# Design review: a minibinder for a Bacillota PTS EIIB domain

The binder covered a surface built from a cysteine- and glycine-rich loop, the start of the helix after it, and a short helix and loop nearer the C-terminus. This surface belongs to a PTS EIIB type-2 domain-containing protein from Bacillota. The structures and binding effects described here came from prediction and should be read as plausible estimates, since none was measured.

Target sequence: MIKKKALVACGCGVASSTIVAKKIEDYCAERDIKVEWRICKAAEIPSLADMMKPDVIVSITAVPDLGNGIPVFDGKPFLTGIGVDKRLAEIYQVMQK

Starting binder, 88 residues: SDELINMSLEEILAIVEDYKHDPDFRRVLRIVIRSLRRMAKRETGEKARDIRRLIRMARRLLNGESDDADELIRAIKRVIKKMKAENQ

Modelled complex:
């Protein structure tokens, strides 16, 4: 099983990020990718991305350009239920390389 | 399982801002209203009253009684600012 890392961020609520992280984890686990994820606030992303070196960042709020090449995805589909399958597939494609 | 998404007001604001012109905005409004109702149940006093006002505004948009999504956005921003001031 391939191991990958995800940083999941929201503006305020931890529960929303946990749901997003678990949906990504479950989708990838069915496809032979073990996702190790960490939740943070959007303001923590620059320092945590540098320390953790995640393979993807998923955020419900805007993320400034980090200049490090890590793909960033909008997490709002996971909250609205609109376009979830497409977003999961996009994230998975990045995770599998 | 019975996992429920409890959105913060900041997340609700970001969603309404992004989806206000989306063809699926009515579906988004139903989700927002559900989340605001859960939030109102967890609050009391003035906070609960403010959240119930947001619910009424969102319902008017959903029912076609209003077409001014920016009015809702401004109202959400005011409630967020008020709650931040109360925490200082």
């Amino acid at each position: 099983m391939i191991k990958k890392k995800a940083l999941v961020a929201c503006g305020c609520g931890v529960a929303s990020s946990t749901i997003v992280a678990k949906k990504i984890e479950d989708y990838c686990a069915e496809r032979d990718i073990k996702v190790e994820w960490r939740i943070c606030k959007a303001a923590e992303i620059p320092s945590l991305a540098d320390m953790m070196k995640p393979d993807v960042i998923v955020s419900i709020t805007a993320v400034p350009d980090l200049g490090n090449g890590i793909p960033v995805f909008d997490g709002k589909p996971f909250l609205t239920g609109i376009g979830v399958d497409k977003r999961l597939a996009e994230i998975y494609q990045v995770m599998q390389k | 399982s019975d996992e429920l998404i409890n959105m913060s007001l900041e997340e609700i604001l970001a969603i309404v801002e992004d989806y206000k012109h989306d063809p699926d905005f009515r579906r988004v409004l139903r989700i927002v209203i559900r989340s605001l109702r859960r939030m109102a149940k967890r609050e009391t006093g003035e906070k609960a009253r403010d959240i119930r006002r947001l619910i009424r505004m969102a319902r008017r948009l959903l029912n076609g009684e209003s077409d001014d999504a920016d009015e809702l956005i401004r109202a959400i921003k005011r409630v967020i600012k008020k709650m931040k001031a109360e925490n200082q």

In the starting model, the binder's N-terminal loop lay against target Cys12, Ser16, Ile19 and Leu79. Its first helix ran past target Ile60, Lys76, Leu79 and Thr80, and its second reached target Thr80, Gly81 and Ile82. Each round changed the binder and was compared with the current lead, the best design up to that point.

## The first helix and its flanks

Round 1 changed isoleucine 5 to valine and glutamate 11 to aspartate, with no clear effect on predicted binding. Val5 kept the contacts with target Ile19 and Leu79 and added Ser16. The shorter acid at position 11 stayed against target Ile60 but left Leu79, trading a hydrogen bond to target Ser16 for one to the Gly11 backbone. The starting design remained the current lead.

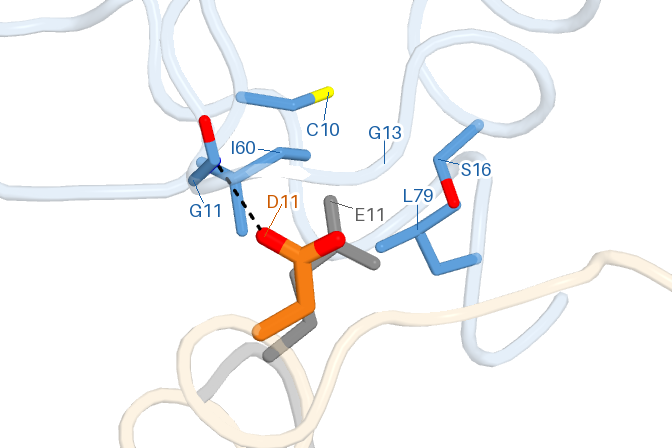
Glutamate 11 to aspartate near target Gly11, Ser16 and Ile60, with the old side chain gray, the new one orange and target residues blue. These views use one predicted model apiece and draw its polar contacts as dashes; some don't hold up in repeat predictions, and the text doesn't count them.

In round 2, glutamate 10 to asparagine and glutamate 11 to valine scored level with the current lead and were not kept. Position 10 lost a faint touch on target Cys12. Valine has no side-chain group for hydrogen bonding, and position 11 retained only target Ile60. Binder Ile5, Ile15 and Arg27 also shed packing contacts, so the contacts alone did not explain the tie.

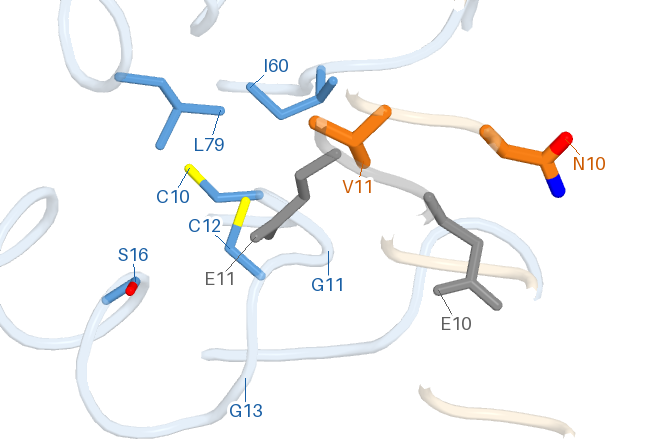
Glutamate 11 to valine and glutamate 10 to asparagine, with target Cys12, Ser16, Ile60 and Leu79.

Round 3, glutamate 3 to aspartate, was computed to be neutral and was set aside. Glu3, in the N-terminal loop, had no steady target contact, and Asp3 only grazed target Ile19 while preserving the charge.

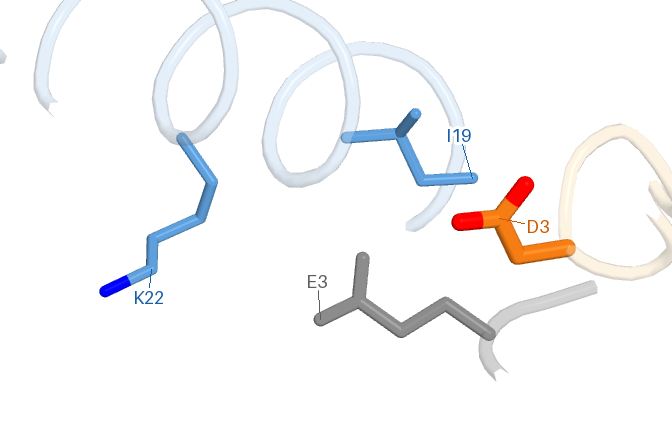
Glutamate 3 to aspartate, with target Ile19 and Lys22.

Glutamate 10 to aspartate, in round 4, also left predicted binding about where it was. The shorter side chain no longer brushed target Cys12, and neighboring binder Glu11 came away from target Ile60. Neither contact appeared essential, and Glu10 stayed.

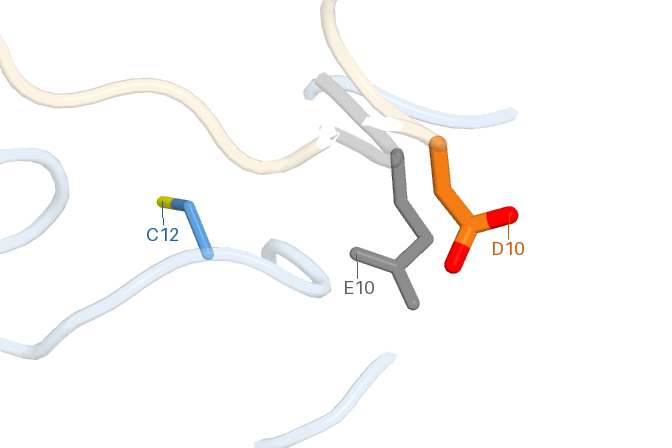
Glutamate 10 to aspartate beside target Cys12.

Round 5 paired glutamate 11 to aspartate with alanine 14 to glutamine and scored alongside the current lead, without replacing it. Asp11 gave up target Ser16 and Ile60 to lie against Gly11 and Cys12, hydrogen bonding to both backbones, and it kept Leu79. Ala14 had skimmed target Lys76; the longer glutamine also reached Ile60 and Thr61, but only lightly.

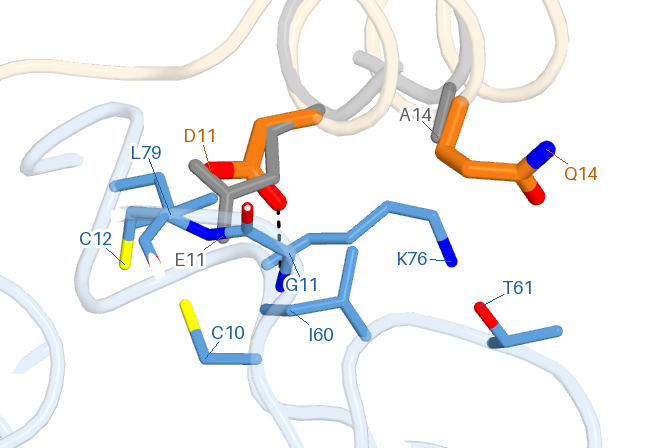
Glutamate 11 to aspartate and alanine 14 to glutamine, with target Gly11, Cys12, Ile60, Thr61 and Lys76.

## The second helix, the N-terminal loop and beyond

Round 6 changed arginine 27 to isoleucine and isoleucine 31 to glutamine, a pair predicted to make little difference and not adopted. Ile27 still rested on target Ile82 but could not replace arginine's hydrogen bond to the Gly81 backbone. Gln31 made only slight contact with target Thr80, where isoleucine had packed, and binder Tyr19 lost its hydrogen bond to that threonine.

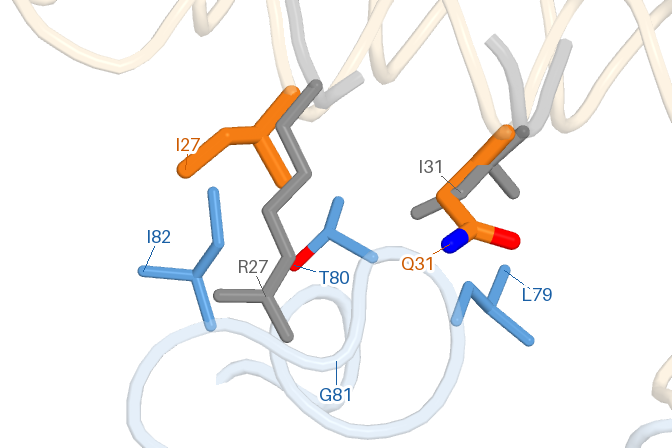
Arginine 27 to isoleucine and isoleucine 31 to glutamine, with target Thr80, Gly81 and Ile82.

In round 7, methionine 7 to tyrosine was predicted to weaken binding and was rejected. Met7 had lain against target Leu79, whereas the tyrosine variant could not be placed on the target with confidence. A flexible methionine may fit against that leucine in a way a rigid ring cannot, though no reliable contacts were available to confirm it.

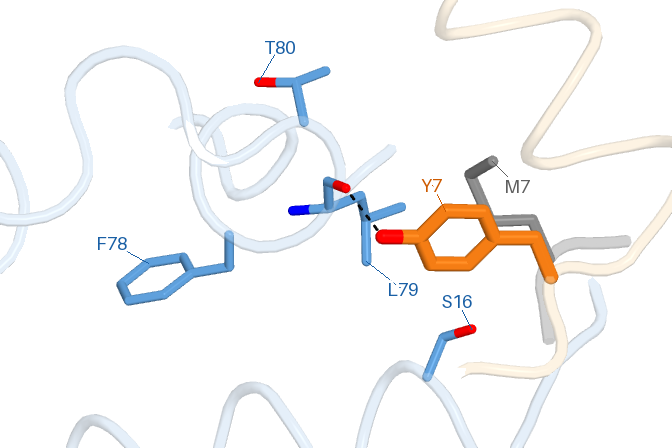
Methionine 7 to tyrosine, with target Ser16, Phe78, Leu79 and Thr80.

Round 8, isoleucine 51 to valine, produced no computed gain or loss and was dropped. This third-helix position made no steady contact with the target with either side chain.

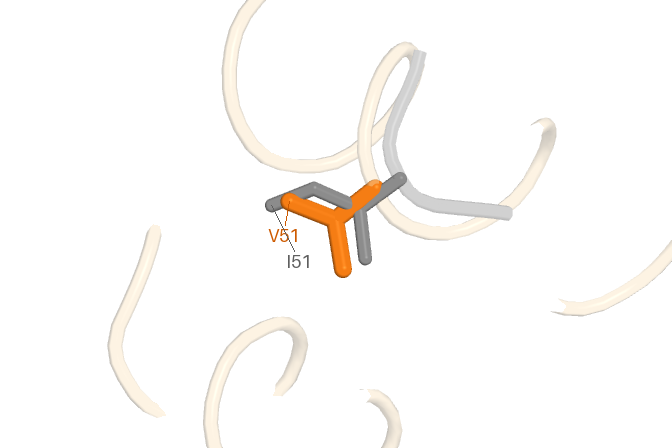
Isoleucine 51 to valine, with no target residue close enough to draw.

Leucine 4 to isoleucine, in round 9, scored much like the current lead, still the starting design. Both isomers only brushed target Ile19, so moving the branch point had little packing to alter.

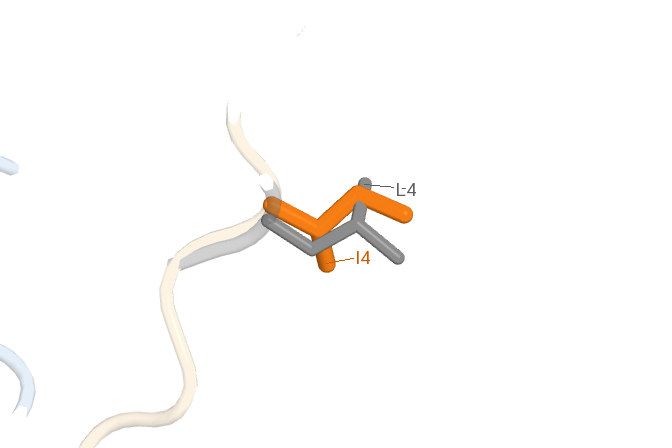
Leucine 4 to isoleucine, with no target residue near enough to show.

## Around target Cys10, Leu79 and Thr80

Round 10 changed glutamate 11 to asparagine and was predicted to strengthen binding, giving a new current lead. Asn11 released target Ser16 and Ile60, kept Leu79, and hydrogen bonded to the backbone of Cys10. Binder Ile5 gained contact with target Cys12, while binder Tyr19 lost its hydrogen bond to Thr80.

Shortening alone seemed an unlikely explanation, since the aspartate and valine variants had brought no gain, albeit alongside other changes. Asparagine's neutral amide can donate a hydrogen bond as well as accept one, which may suit the exposed backbone of this loop.

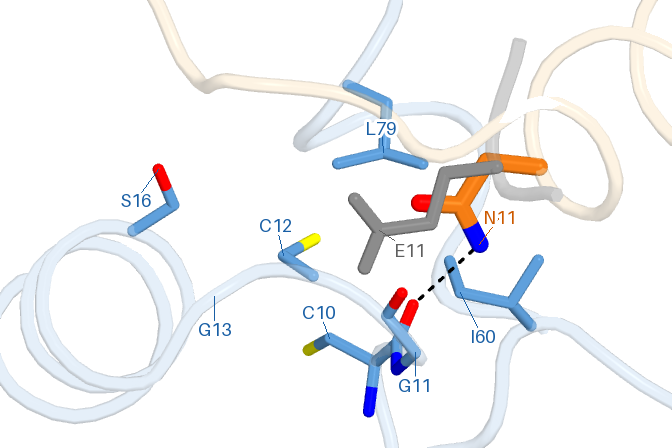
Glutamate 11 to asparagine, with target Cys10, Gly11, Cys12, Ser16, Ile60 and Leu79.

In round 11, methionine 7 to phenylalanine was computed to be unfavorable and was discarded. Phe7 packed against target Leu79 as methionine had, and binder Tyr19 even recovered its hydrogen bond to Thr80. The contacts did not account for the decline, but the earlier tyrosine result suggested that ring shape was a difficulty here.

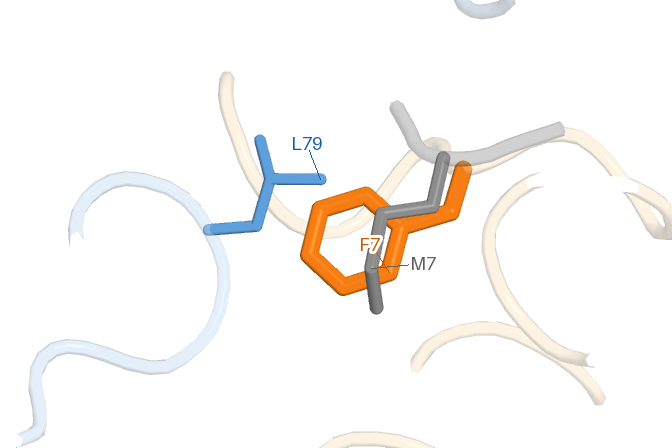
Methionine 7 to phenylalanine beside target Leu79.

Round 12 combined glutamate 3 to aspartate with methionine 7 to phenylalanine and scored below the current lead, which stood. Position 3 grazed target Ile19 and position 7 met Leu79, both before and after. The bond from binder Tyr19 to target Thr80 returned again, but binder Ile5 left Cys12. The outcome matched that of phenylalanine alone.

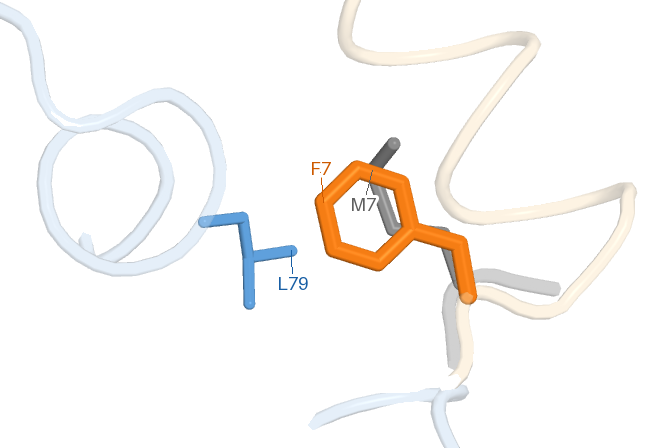
Methionine 7 to phenylalanine in round 12, with target Leu79.

Round 13, glutamate 3 to aspartate with isoleucine 31 to arginine, was predicted to boost binding and became the current lead. Asp3 had no steady target contact. Arg31 preserved isoleucine's packing on target Thr80 and added a hydrogen bond to its backbone. Binder Arg27 gained a hydrogen bond to the target Gly81 backbone and binder Val28 settled against Thr80, although binder Ile5 lost Cys12.

Arginine offers a long aliphatic stem and a hydrogen-donating tip, a plausible match for backbone carbonyls at the end of a helix. Asp3 alone had been neutral on the starting design, which pointed toward Arg31, though the arginine was never tried alone.

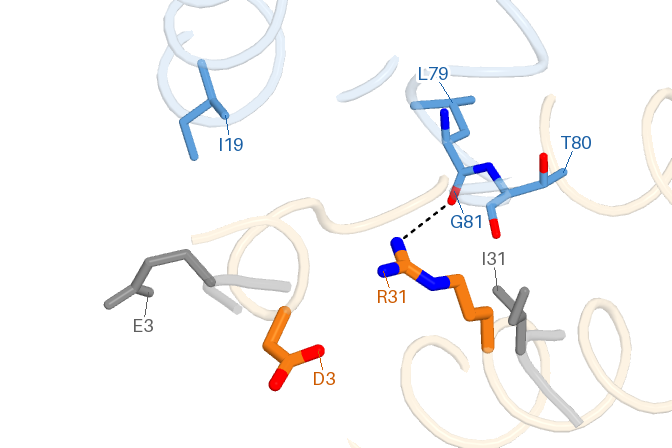
Isoleucine 31 to arginine and glutamate 3 to aspartate, with target Ile19, Leu79, Thr80 and Gly81.

Round 14 joined methionine 7 to phenylalanine with isoleucine 76 to threonine, and predicted binding held roughly steady. Position 7 stayed on target Leu79, while binder position 76, in the fourth helix, had no steady target contact either way. The threonine, or the updated lead, may have masked phenylalanine's earlier cost. Neither change was carried forward from this round.

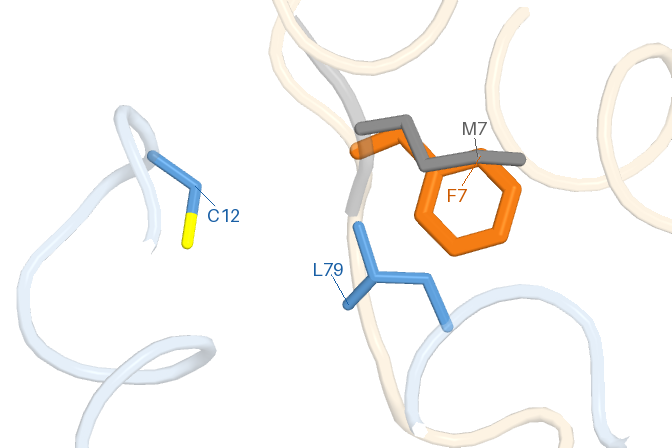
Methionine 7 to phenylalanine, with target Cys12 and Leu79.

## Around target Lys76 and outside the interface

In round 15, methionine 7 to phenylalanine with isoleucine 15 to valine scored far below the current lead and was rejected. Phe7 still met target Leu79, and Val15 touched the same target residues as isoleucine: Lys76, Leu79 and Thr80. The contacts left so large a drop unexplained. Both positions bordered target Leu79, so reshaping them together may have spoiled the fit around it.

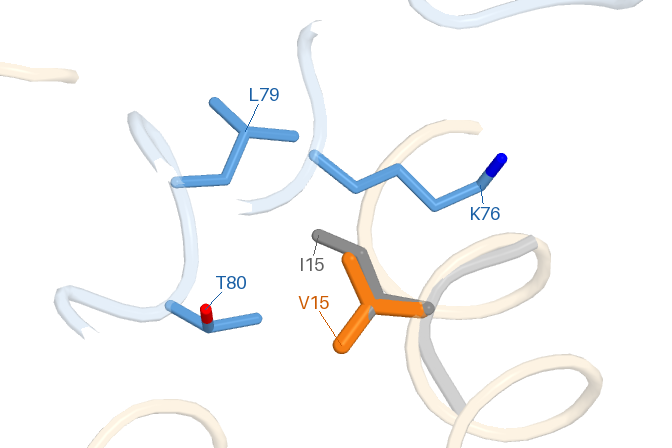
Isoleucine 15 to valine, with target Lys76, Leu79 and Thr80.

Round 16 changed aspartate 18 to serine and tyrosine 19 to lysine, which was predicted to diminish binding sharply; the pair was discarded. Asp18 had formed a salt bridge with target Lys76, despite lying near the like-charged Asp74, and Tyr19 had packed on target Lys76 and Thr80. The variant yielded no trustworthy bound arrangement. Removing an acid and a ring while adding positive charge near a target lysine could explain this, but the two changes could not be separated.

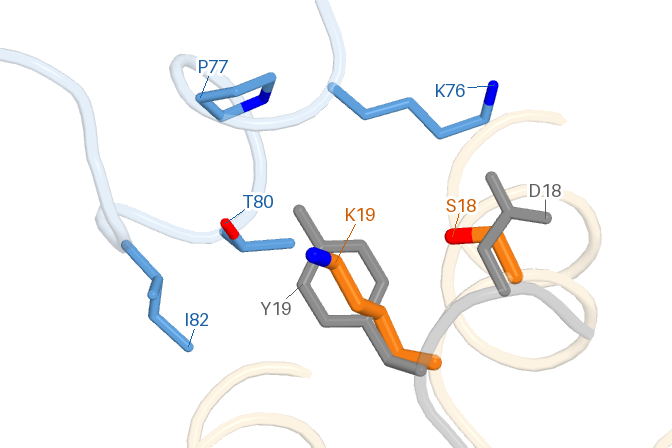
Tyrosine 19 to lysine and aspartate 18 to serine, with target Lys76, Pro77, Thr80 and Ile82.

Round 17, leucine 4 to asparagine with isoleucine 15 to valine, was computed to be favorable, and both changes entered the current lead. Leu4 had skimmed target Ser16 and Ile19, and Asn4 skimmed only Ile19. Val15 again kept target Lys76, Leu79 and Thr80. These contacts revealed no source for the gain, and neither change was isolated. Valine was evidently acceptable in this setting, with Met7 in place, so it was unlikely to have caused the round 15 drop by itself.

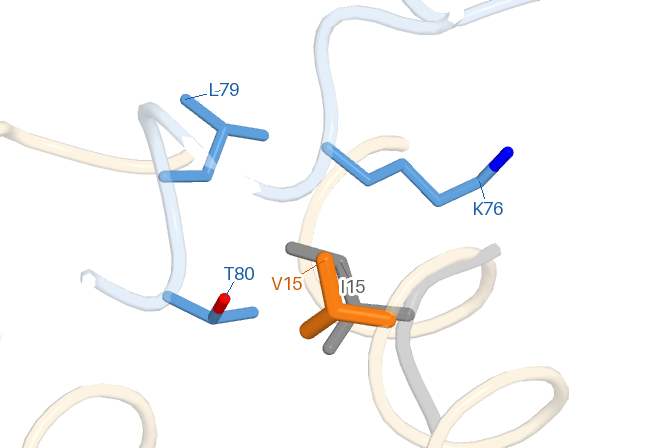
Isoleucine 15 to valine in round 17, with target Lys76, Leu79 and Thr80.

In round 18, lysine 47 to glycine and lysine 84 to arginine scored on a par with the current lead and were left out. The positions lay in the third and fourth helices, without steady target contact before or after.

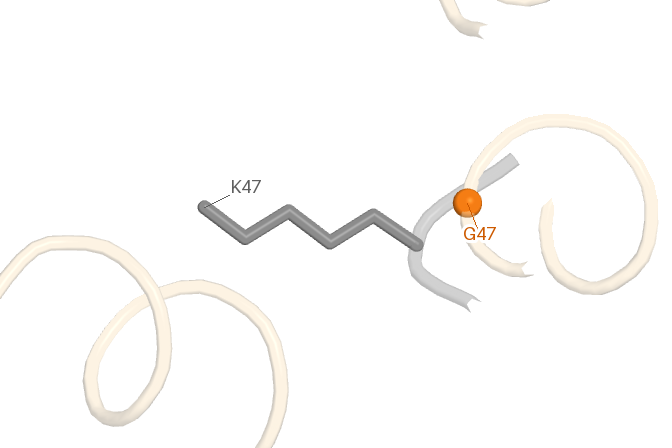
Lysine 47 to glycine, with no target residue within drawing range.

Round 19 tried isoleucine 76 to threonine alone, and it scored above the current lead and was kept. Neither side chain made steady contact with the target, so any benefit was presumably indirect, perhaps through the packing of the binder's helices. The result fit the possibility that Thr76 had offset Phe7 in round 14.

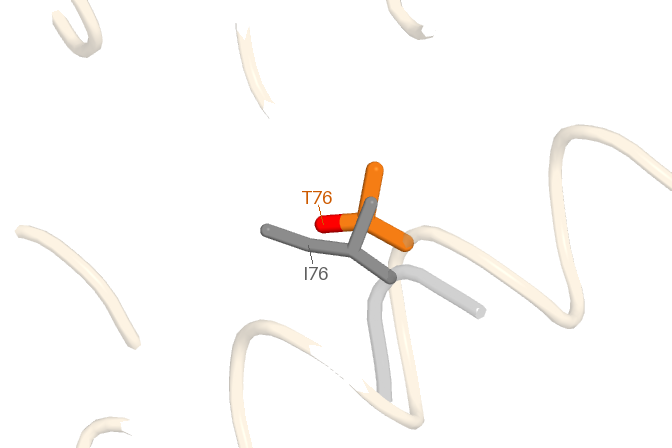
Isoleucine 76 to threonine, with no target residue close enough to draw.

## The interface as a whole

The round 19 design was the best overall, scoring far above the start with a confidently predicted interface. It carried Asp3, Asn4, Asn11, Val15, Arg31 and Thr76.

Final binder: SDDNINMSLENILAVVEDYKHDPDFRRVLRRVIRSLRRMAKRETGEKARDIRRLIRMARRLLNGESDDADELIRATKRVIKKMKAENQ

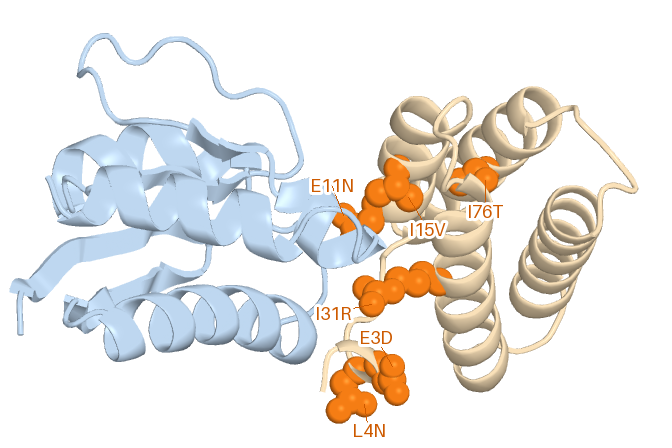
The final complex, with the target pale blue, the binder pale orange and side chains that differ from the start shown as orange spheres.

The predictions favored a binder that surrounded target Leu79 and Thr80 with nonpolar packing: a flexible methionine at binder position 7, a branched aliphatic residue at 15, and support from Tyr19 and Val28. Around that patch, they favored hydrogen bonds to the target backbone. In the final model, binder Asn11 bonded to target Cys10, Ser8 to Gly11, Arg27 to Gly81, and Arg31 to Leu79 and Thr80. The short neutral amide at 11 had the most direct support, while Arg27 had been replaceable in an early pair.

Binder Ile5 and Asn6 covered target Ser16, with Ile5 also on Ile19, and binder Tyr19, Asp24 and Arg27 covered target Ile82. Facing target Lys76, the predictions favored keeping an acid at binder position 18 together with the aromatic ring at 19. They argued against replacing that pair with serine and lysine, and against aromatic rings at position 7, especially phenylalanine combined with valine at 15.